# Mutating a minibinder against a UBN2_3 domain-containing protein

Target, a UBN2_3 domain-containing protein: MASRAPCTFNIGNQTSTIETLTGTNFKRWKEDIGIQLGLMDLDIVLRKDEFPKPTEQSSIDEKAKYEKWKRVNCLCLMIIKRSISHNLIGALPEIEKAKKFFDDIAEKYQVI

Starting minibinder: SSERIRKLLIQKKILQEFLDFLDNGPSREAAEQKIEELKREYSDHPEVMPEMSSFLKDVIEFRFANQ

A model of the two together, with the target as the first chain:
């Protein structure tokens, strides 16, 4: 399929719930992203490790918890990535776990 | 601010409705149509829907690409 149209991520003042991460606003960005993720119930993947990957022996409940973790992790990553400027996103590695991605950003910008 | 919180709560509601719909196992085409339905349902929230529509399209791409 043809690629989708460019994301409208940079929609003006009506989307200013999260200030876009630049090299100088990490504290404000962290506060903004934390509020959004918390209100949307997506913040748990930043505080807890990946739910164990299931096997064929895993219960139905264990498989369901893992699938929920994967979905929340993906949504969290999408929100975080959409809040990062194009200049900065290109300098960040591709990471599938939101917690690792967030922690790496914090390590890079929190104490400079 | 209370306006920022109100906007986020509306966005949360829209996302929850969409994810509940996806849990029913729809086709990509049905999921895309659900976005259009949500745009009509929340047409009284013009401050929300362009961003949410864009976000939900990204959710579709993740859900239906290479799983």
């Amino acid at each position: 399929m043809a690629s989708r149209a460019p994301c409208t991520f940079n929609i003006g003042n009506q989307t200013s719930t999260i200030e876009t991460l630049t090299g100088t606003n990490f504290k404000r960005w962290k506060e903004d992203i934390g509020i959004q993720l918390g209100l949307m119930d997506l913040d748990i993947v930043l505080r807890k490790d990946e739910f164990p990957k299931p096997t064929e022996q895993s219960s139905i409940d264990e498989k369901a918890k893992y699938e929920k973790w994967k979905r929340v992790n993906c949504l969290c990553l999408m929100i975080i990535k959409r809040s990062i400027s194009h200049n900065l996103i290109g300098a960040l590695p591709e990471i599938e776990k939101a917690k690792k991605f967030f922690d790496d950003i914090a390590e890079k910008y929190q104490v400079i | 601010s209370s306006e920022r919180i109100r906007k986020l709560l509306i966005q949360k509601k829209i996302l929850q409705e969409f994810l509940d719909f996806l849990d029913n196992g729809p086709s990509r085409e049905a999921a895309e149509q659900k976005i259009e339905e949500l745009k009509r349902e929340y047409s009284d929230h013009p401050e929300v829907m362009p961003e949410m529509s864009s976000f939900l399209k990204d959710v579709i791409e993740f859900r239906f690409a290479n799983q």

All structures and effects on binding described here were computed, and none has been tested in an experiment.

## Step 1: Gln11Met

Gln11Met, in the binder's helix 1, was predicted to help binding relative to the starting design. Gln11 had only grazed target Met40, whereas methionine lightly touched Thr17 and Qln36's neighborhood as well. Binder Leu15 gained packing against target Met40, while binder Lys7 lost its packing against Thr17. A greasier side chain plausibly suited the surface around Met40. This design became the reference, the best so far and the base for further mutations.

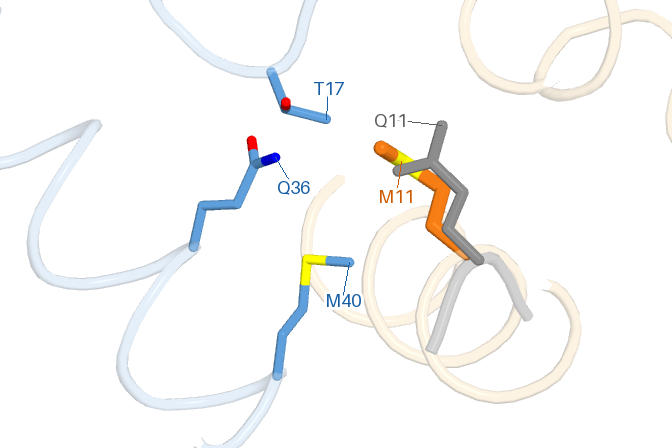
Gln11Met, with the old side chain in gray, the new one in orange, and target Thr17, Gln36 and Met40 in blue. Dashes in these pictures mark polar contacts in a single prediction; the discussion ignores those that don't recur across predictions.

## Step 2: Lys7Pro + Lys12Arg + Ser54His + Phe62Ser

Next came Lys7Pro + Lys12Arg + Ser54His + Phe62Ser. Predicted verdict: a large loss. The original residues had reached target Thr15, Leu39 through Asp41, Cys74, Met78 and Arg82, but the variant could not be placed reliably. Proline may have disrupted helix 1, though its effect was not isolated.

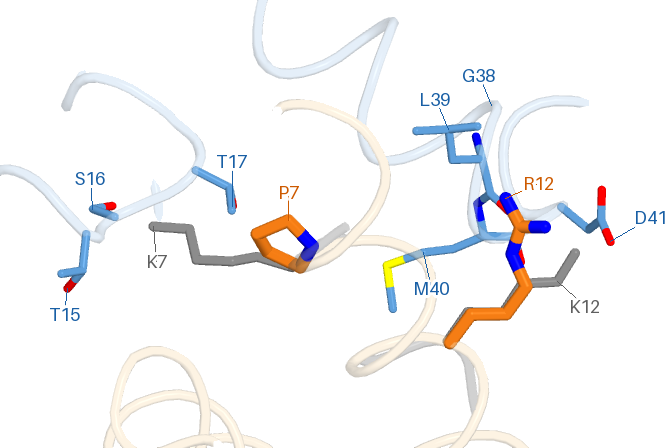
Lys12Arg and Lys7Pro, overlaid on the earlier pose near target Thr15, Leu39, Met40 and Asp41.

## Step 3: Arg4Met

Summary for Arg4Met, in helix 1: a large predicted improvement. Arginine had formed a salt bridge with target Asp32 and hydrogen bonds to the backbone of Thr17 and Asp32. Methionine gave these up, kept the packing against Asp32 and Ile35, and added Ile18. Nearby, binder Lys7, Leu9 and Met11 gained packing, while Leu15 lost its own. A hydrophobic fit against the target's isoleucines was apparently worth more than the charge pair. This became the reference.

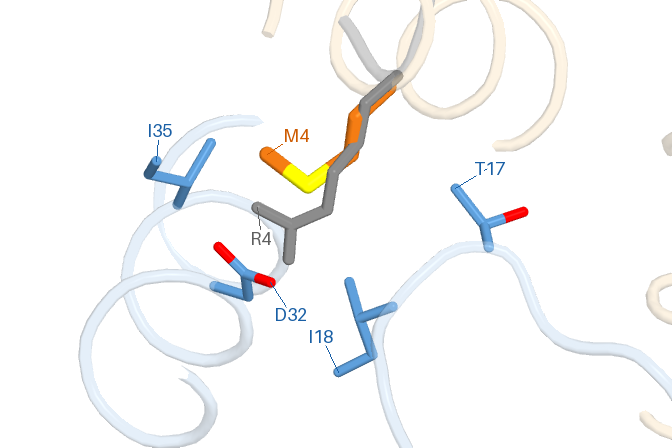
Arg4Met in overlay, beside target Thr17, Ile18, Asp32 and Ile35.

## Step 4: Lys7Val + Leu8Val + Asp23Glu + Glu51Asp

Binding was modeled for Lys7Val + Leu8Val + Asp23Glu + Glu51Asp, which hurt it badly. Both valines still packed, and Glu23 kept the salt bridge to target Arg71. However, the shorter Asp51 lost the hydrogen bonds to target Thr17, and binder Met4 slipped off Ile18. Either could have mattered, as could valine's weak preference for helices.

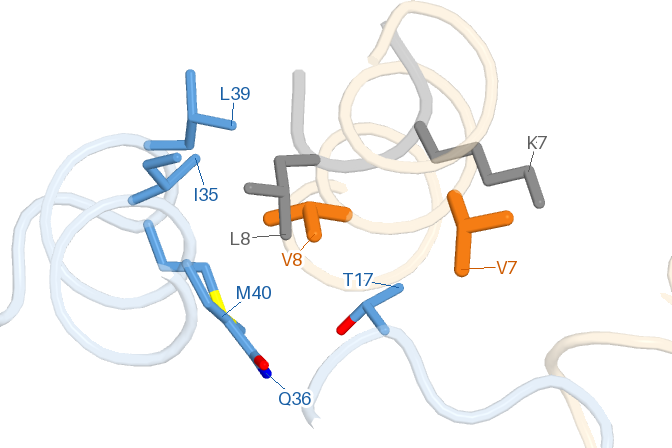
Leu8Val and Lys7Val, with target Thr17, Gln36, Leu39 and Met40.

## Step 5: Phe55Lys

Phe55Lys was tried in helix 3. Predicted verdict: a heavy loss. The ring had rested on target Met78, Ile79 and Arg82, and with lysine no dependable binding mode emerged. A positive charge was probably unwelcome on a hydrophobic patch beside an arginine.

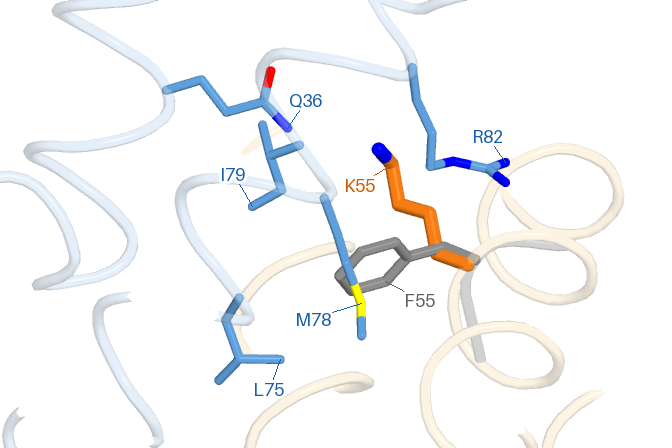
Phe55Lys, overlaid on the earlier pose near target Met78, Ile79 and Arg82.

## Step 6: Ser54Asp

Ser54Asp, also in helix 3, amounted to a major predicted setback. Serine had hydrogen-bonded to target Arg82. Aspartate could in principle form a salt bridge there, yet it hardly reached the arginine, suggesting that geometry mattered more than complementary charge.

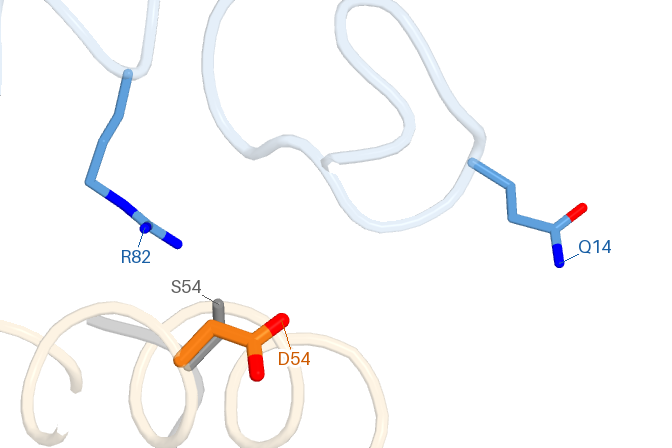
Ser54Asp, with target Gln14 and Arg82.

## Step 7: Ser54Leu

Ser54Leu was evaluated and sharply weakened predicted binding. Leucine cannot make serine's hydrogen bond and only brushed target Arg82. Binder Met4 also lost its packing against Ile18 and Asp32, although binder Phe55 gained Leu75. The missing hydrogen bond was a likely problem for both replacements.

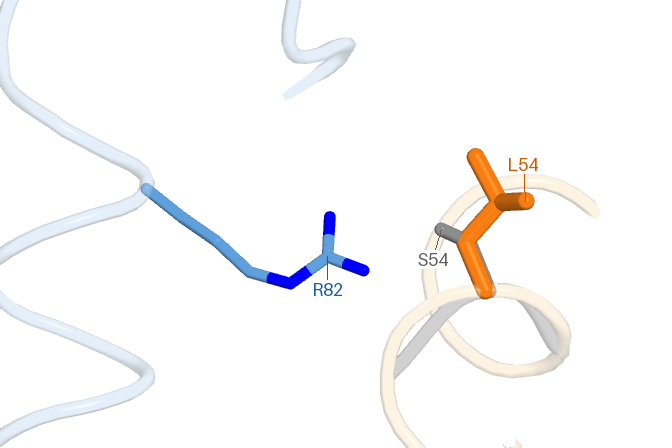
Ser54Leu in overlay, beside target Arg82.

## Step 8: Ser53Thr

Ser53Thr followed. Predicted verdict: neutral. Neither residue at this helix 3 position made lasting contact with the target, so the extra methyl group presumably had little to affect. The reference kept serine.

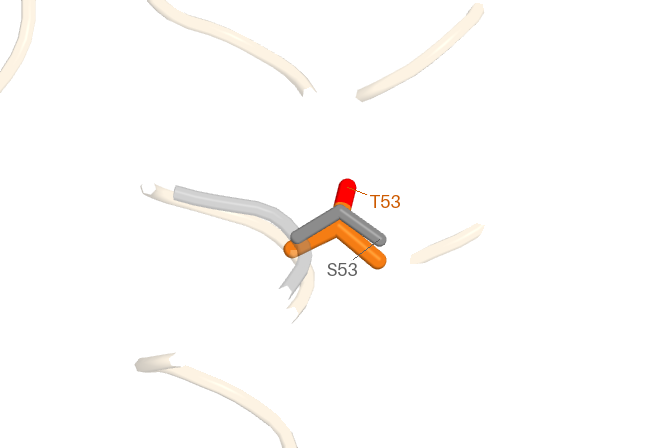
Ser53Thr, with no target residue close enough to draw.

## Step 9: Met11Gly

Summary for Met11Gly: a large predicted setback. In the reference, Met11 packed against target Thr17 and Met40. Glycine scarcely touched Met40, the binder shifted, and its Lys7 and Leu8 came away from Thr17. Removing the side chain probably cost both packing and helix stability.

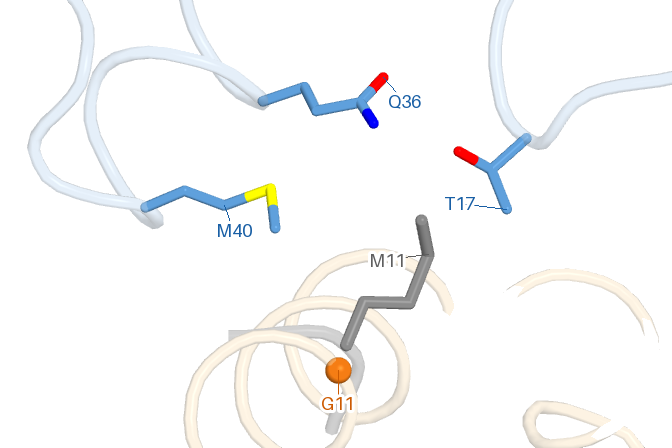
Met11Gly, with target Thr17, Gln36 and Met40.

## Step 10: Lys12Arg

Binding was computed for Lys12Arg, in helix 1, which hurt it greatly. Arginine kept the hydrogen bond to the backbone of target Leu39, the packing against Met40 and the salt bridge with Asp41. Binder positions 9 and 12 stopped packing against Leu39, and Met11 against Met40. The bulkier tip may have disturbed its neighbors, but the contacts do not fully explain so large a drop.

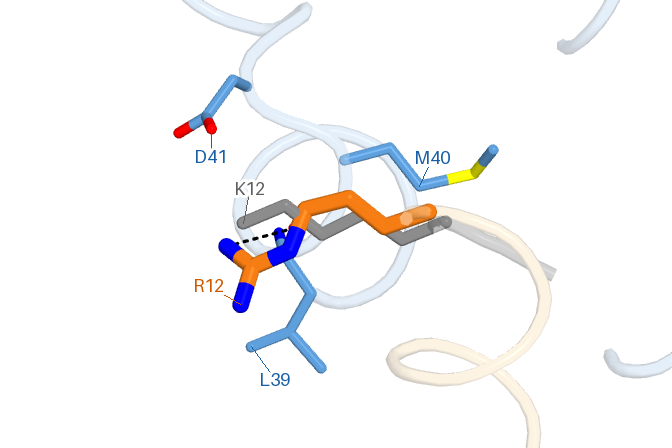
Lys12Arg, with target Leu39, Met40 and Asp41.

## Step 11: Met4Ile + Asp23Tyr + Phe55Trp + Asp58Tyr

For Met4Ile + Asp23Tyr + Phe55Trp + Asp58Tyr, the predicted verdict was a severe loss. No trustworthy complex emerged. The tyrosines removed the charges that had paired with target Arg71 and Arg82, and tryptophan may have crowded Met78 and Ile79, but no single mutation could be blamed.

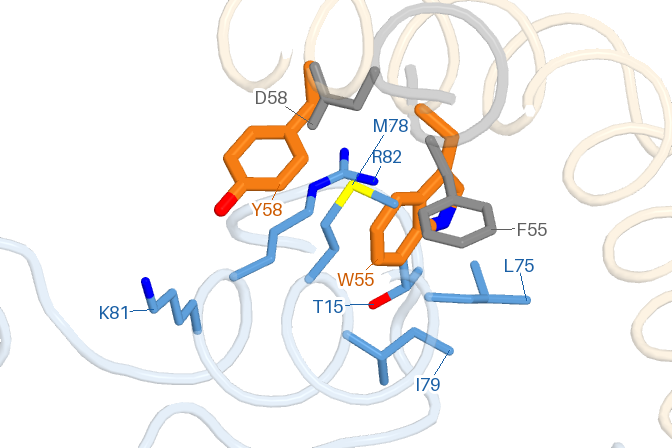
Phe55Trp and Asp58Tyr, with target Met78, Ile79 and Arg82.

## Step 12: Asp23Ile

Asp23Ile came out as a major predicted setback. This helix 1 aspartate had formed a salt bridge with target Arg71, which isoleucine cannot do, and the binder's placement became uncertain. The charge pair likely anchored this end of the helix.

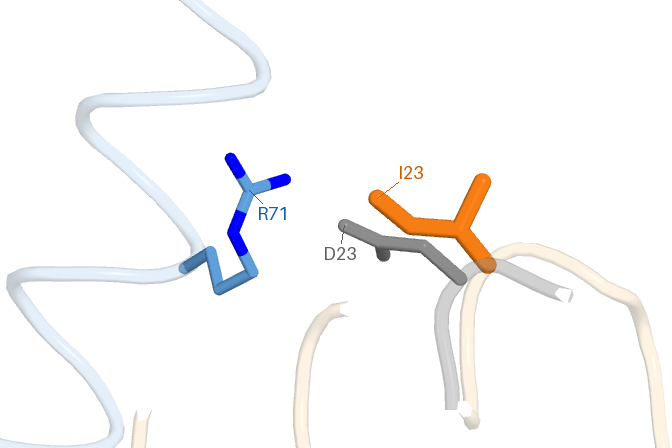
Asp23Ile, with target Arg71.

## Step 13: Leu8Ile + Glu17Ser + Val59Ile + Phe62Glu

Binding was modeled for Leu8Ile + Glu17Ser + Val59Ile + Phe62Glu, which helped it. Ile8 kept leucine's contacts with target Thr17, Gln36 and Leu39 and added Met40. In helix 3, Ile59 settled against target Leu75 and Met78, which valine had only skimmed. Glu62 retained target Cys74 but lost Met78, and binder position 17 had no steady contact before or after.

The isoleucines' fuller packing may have outweighed contacts lost at binder Leu9, Met11 and Lys12, though neither was tested alone. All four mutations entered the reference.

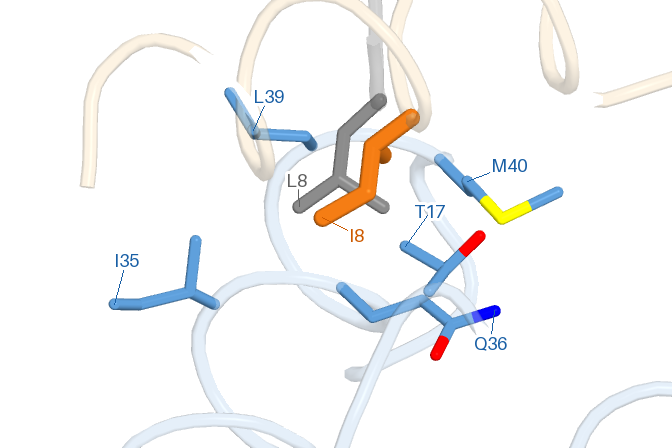
Leu8Ile, with target Thr17, Gln36, Leu39 and Met40.

## Step 14: Lys7Ser

Lys7Ser was tried in helix 1. Predicted verdict: a large loss. Lysine had made only glancing contact with target Gln14 and Thr17, yet the serine variant could not be positioned with confidence. Those contacts do not explain the result.

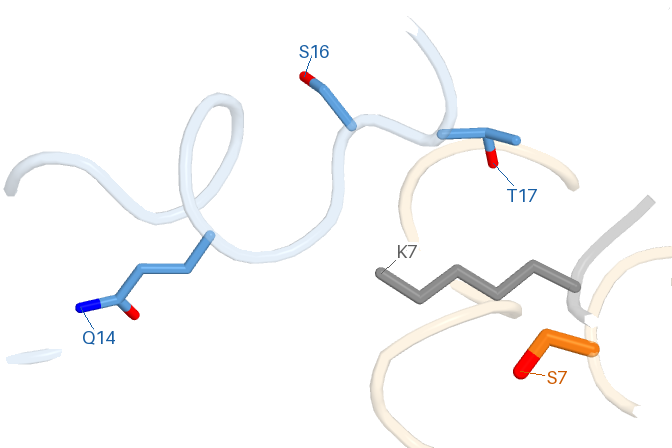
Lys7Ser, overlaid on the earlier pose near target Gln14, Ser16 and Thr17.

## Step 15: Ile8Asp

Summary for Ile8Asp: a severe predicted setback. Isoleucine had nestled among target Thr17, Gln36, Leu39 and Met40, and aspartate left no reliable pose. Burying a charge against that largely nonpolar surface was probably too costly.

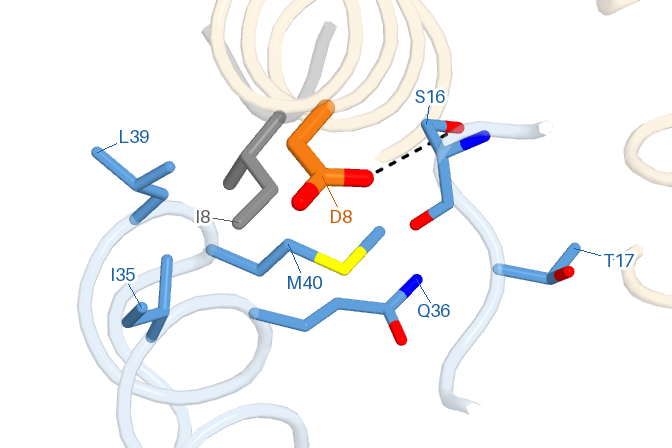
Ile8Asp, with target Thr17, Gln36, Leu39 and Met40.

## Step 16: Met11Thr + Glu47Ser + Phe55Tyr + Asp58Gln

Met11Thr + Glu47Ser + Phe55Tyr + Asp58Gln was predicted to hurt binding badly. The complex could not be modeled confidently. Loop residue Glu47 had only grazed target Thr15, so likelier causes were the more polar side chains at binder positions 11 and 55, or the removal of Asp58's salt bridge to target Arg82.

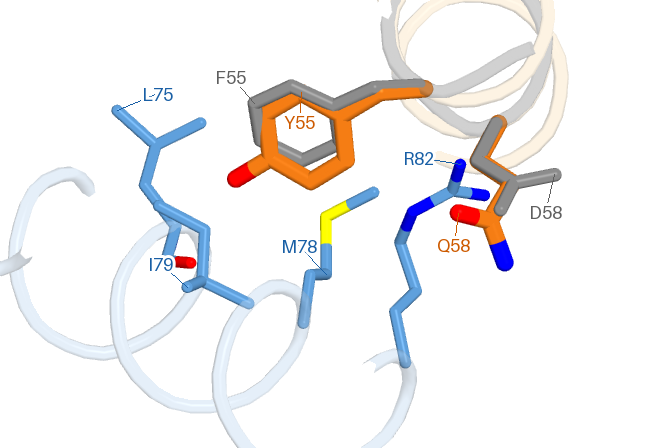
Phe55Tyr and Asp58Gln, overlaid on the earlier pose near target Met78, Ile79 and Arg82.

## Step 17: Ile5Val + Lys12Leu + Glu47Leu + Phe55Val

Next was Ile5Val + Lys12Leu + Glu47Leu + Phe55Val. Predicted verdict: a heavy loss. No convincing arrangement was found. Leucine could not reproduce Lys12's polar bonds to target Leu39 and Asp41, and the valines shortened side chains that had packed against Leu39 and the Met78 patch. Any of these might have contributed.

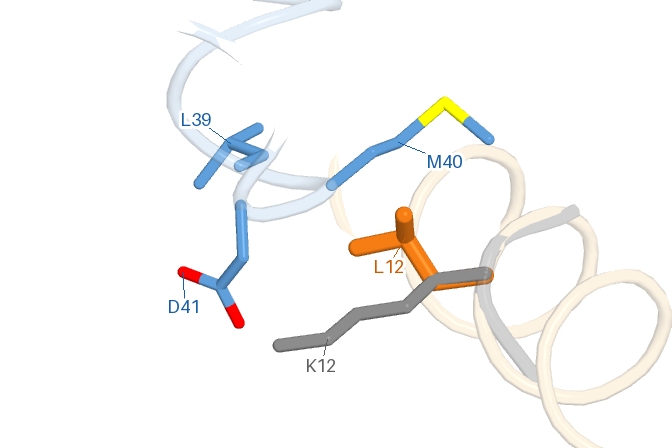
Lys12Leu, overlaid on the earlier pose near target Leu39, Met40 and Asp41.

## Step 18: Pro46Leu

Pro46Leu amounted to a neutral change in predicted binding. Neither residue at this loop position engaged the target consistently, and the mutation was not carried forward.

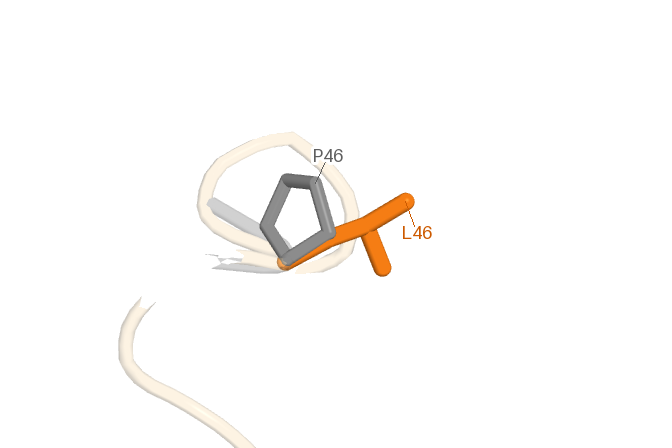
Pro46Leu in overlay, with no target residue close enough to draw.

## Step 19: Asp44Gly + Pro50Arg + Phe55Leu + Ile59Val

Binding was computed for Asp44Gly + Pro50Arg + Phe55Leu + Ile59Val, which left it about the same. Leu55 kept the ring's contacts with target Met78, Ile79 and Arg82, suggesting that aromaticity was dispensable in this combination. Val59 lost target Leu75, but binder Leu15 picked it up, perhaps compensating. Gly44 and Arg50 had no lasting target contacts. The reference was unchanged.

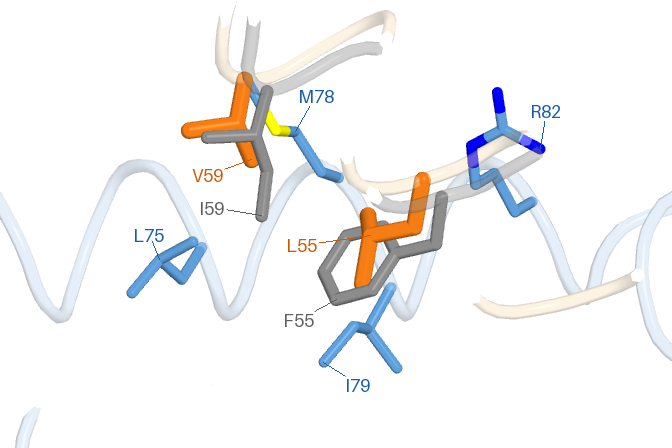
Phe55Leu and Ile59Val, with target Leu75, Met78, Ile79 and Arg82.

## The resulting design

The best design came from step 13 and was predicted to bind far better than the start, with a confidently modeled interface. It carried Arg4Met + Leu8Ile + Gln11Met + Glu17Ser + Val59Ile + Phe62Glu.

Final sequence: SSEMIRKILIMKKILQSFLDFLDNGPSREAAEQKIEELKREYSDHPEVMPEMSSFLKDIIEERFANQ

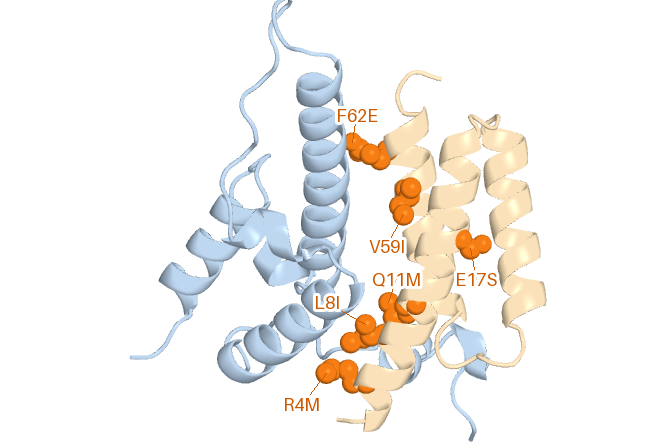
The final complex, with the target in pale blue, the binder in pale orange, and side chains that differ from the start as orange spheres.

## What this target wants from a binder

On helix 1, the predictions favored hydrophobic side chains: Met4 against target Ile18 and Ile35, and Ile5, Ile8 and Met11 across the surface formed by Thr17, Leu39 and Met40. They also favored Lys12 opposite target Asp41, Asp23 opposite Arg71 and, for unclear reasons, keeping Lys7.

On helix 3, the preferred design covered target Leu75, Met78 and Ile79 with Phe55 and Ile59, although leucine and valine were tolerated there in one combination. Around that patch, binder Glu51 hydrogen-bonded to target Thr17, while Ser54 and Asp58 held target Arg82.

The predictions argued against putting charge into the packing positions (Arg4, Asp8 or Lys55), stripping the side chain from position 11, or giving up the polar bonds of Asp23 and Ser54. Even the conservative Lys12Arg was disfavored, so a side chain appeared to need the right shape as well as the right charge.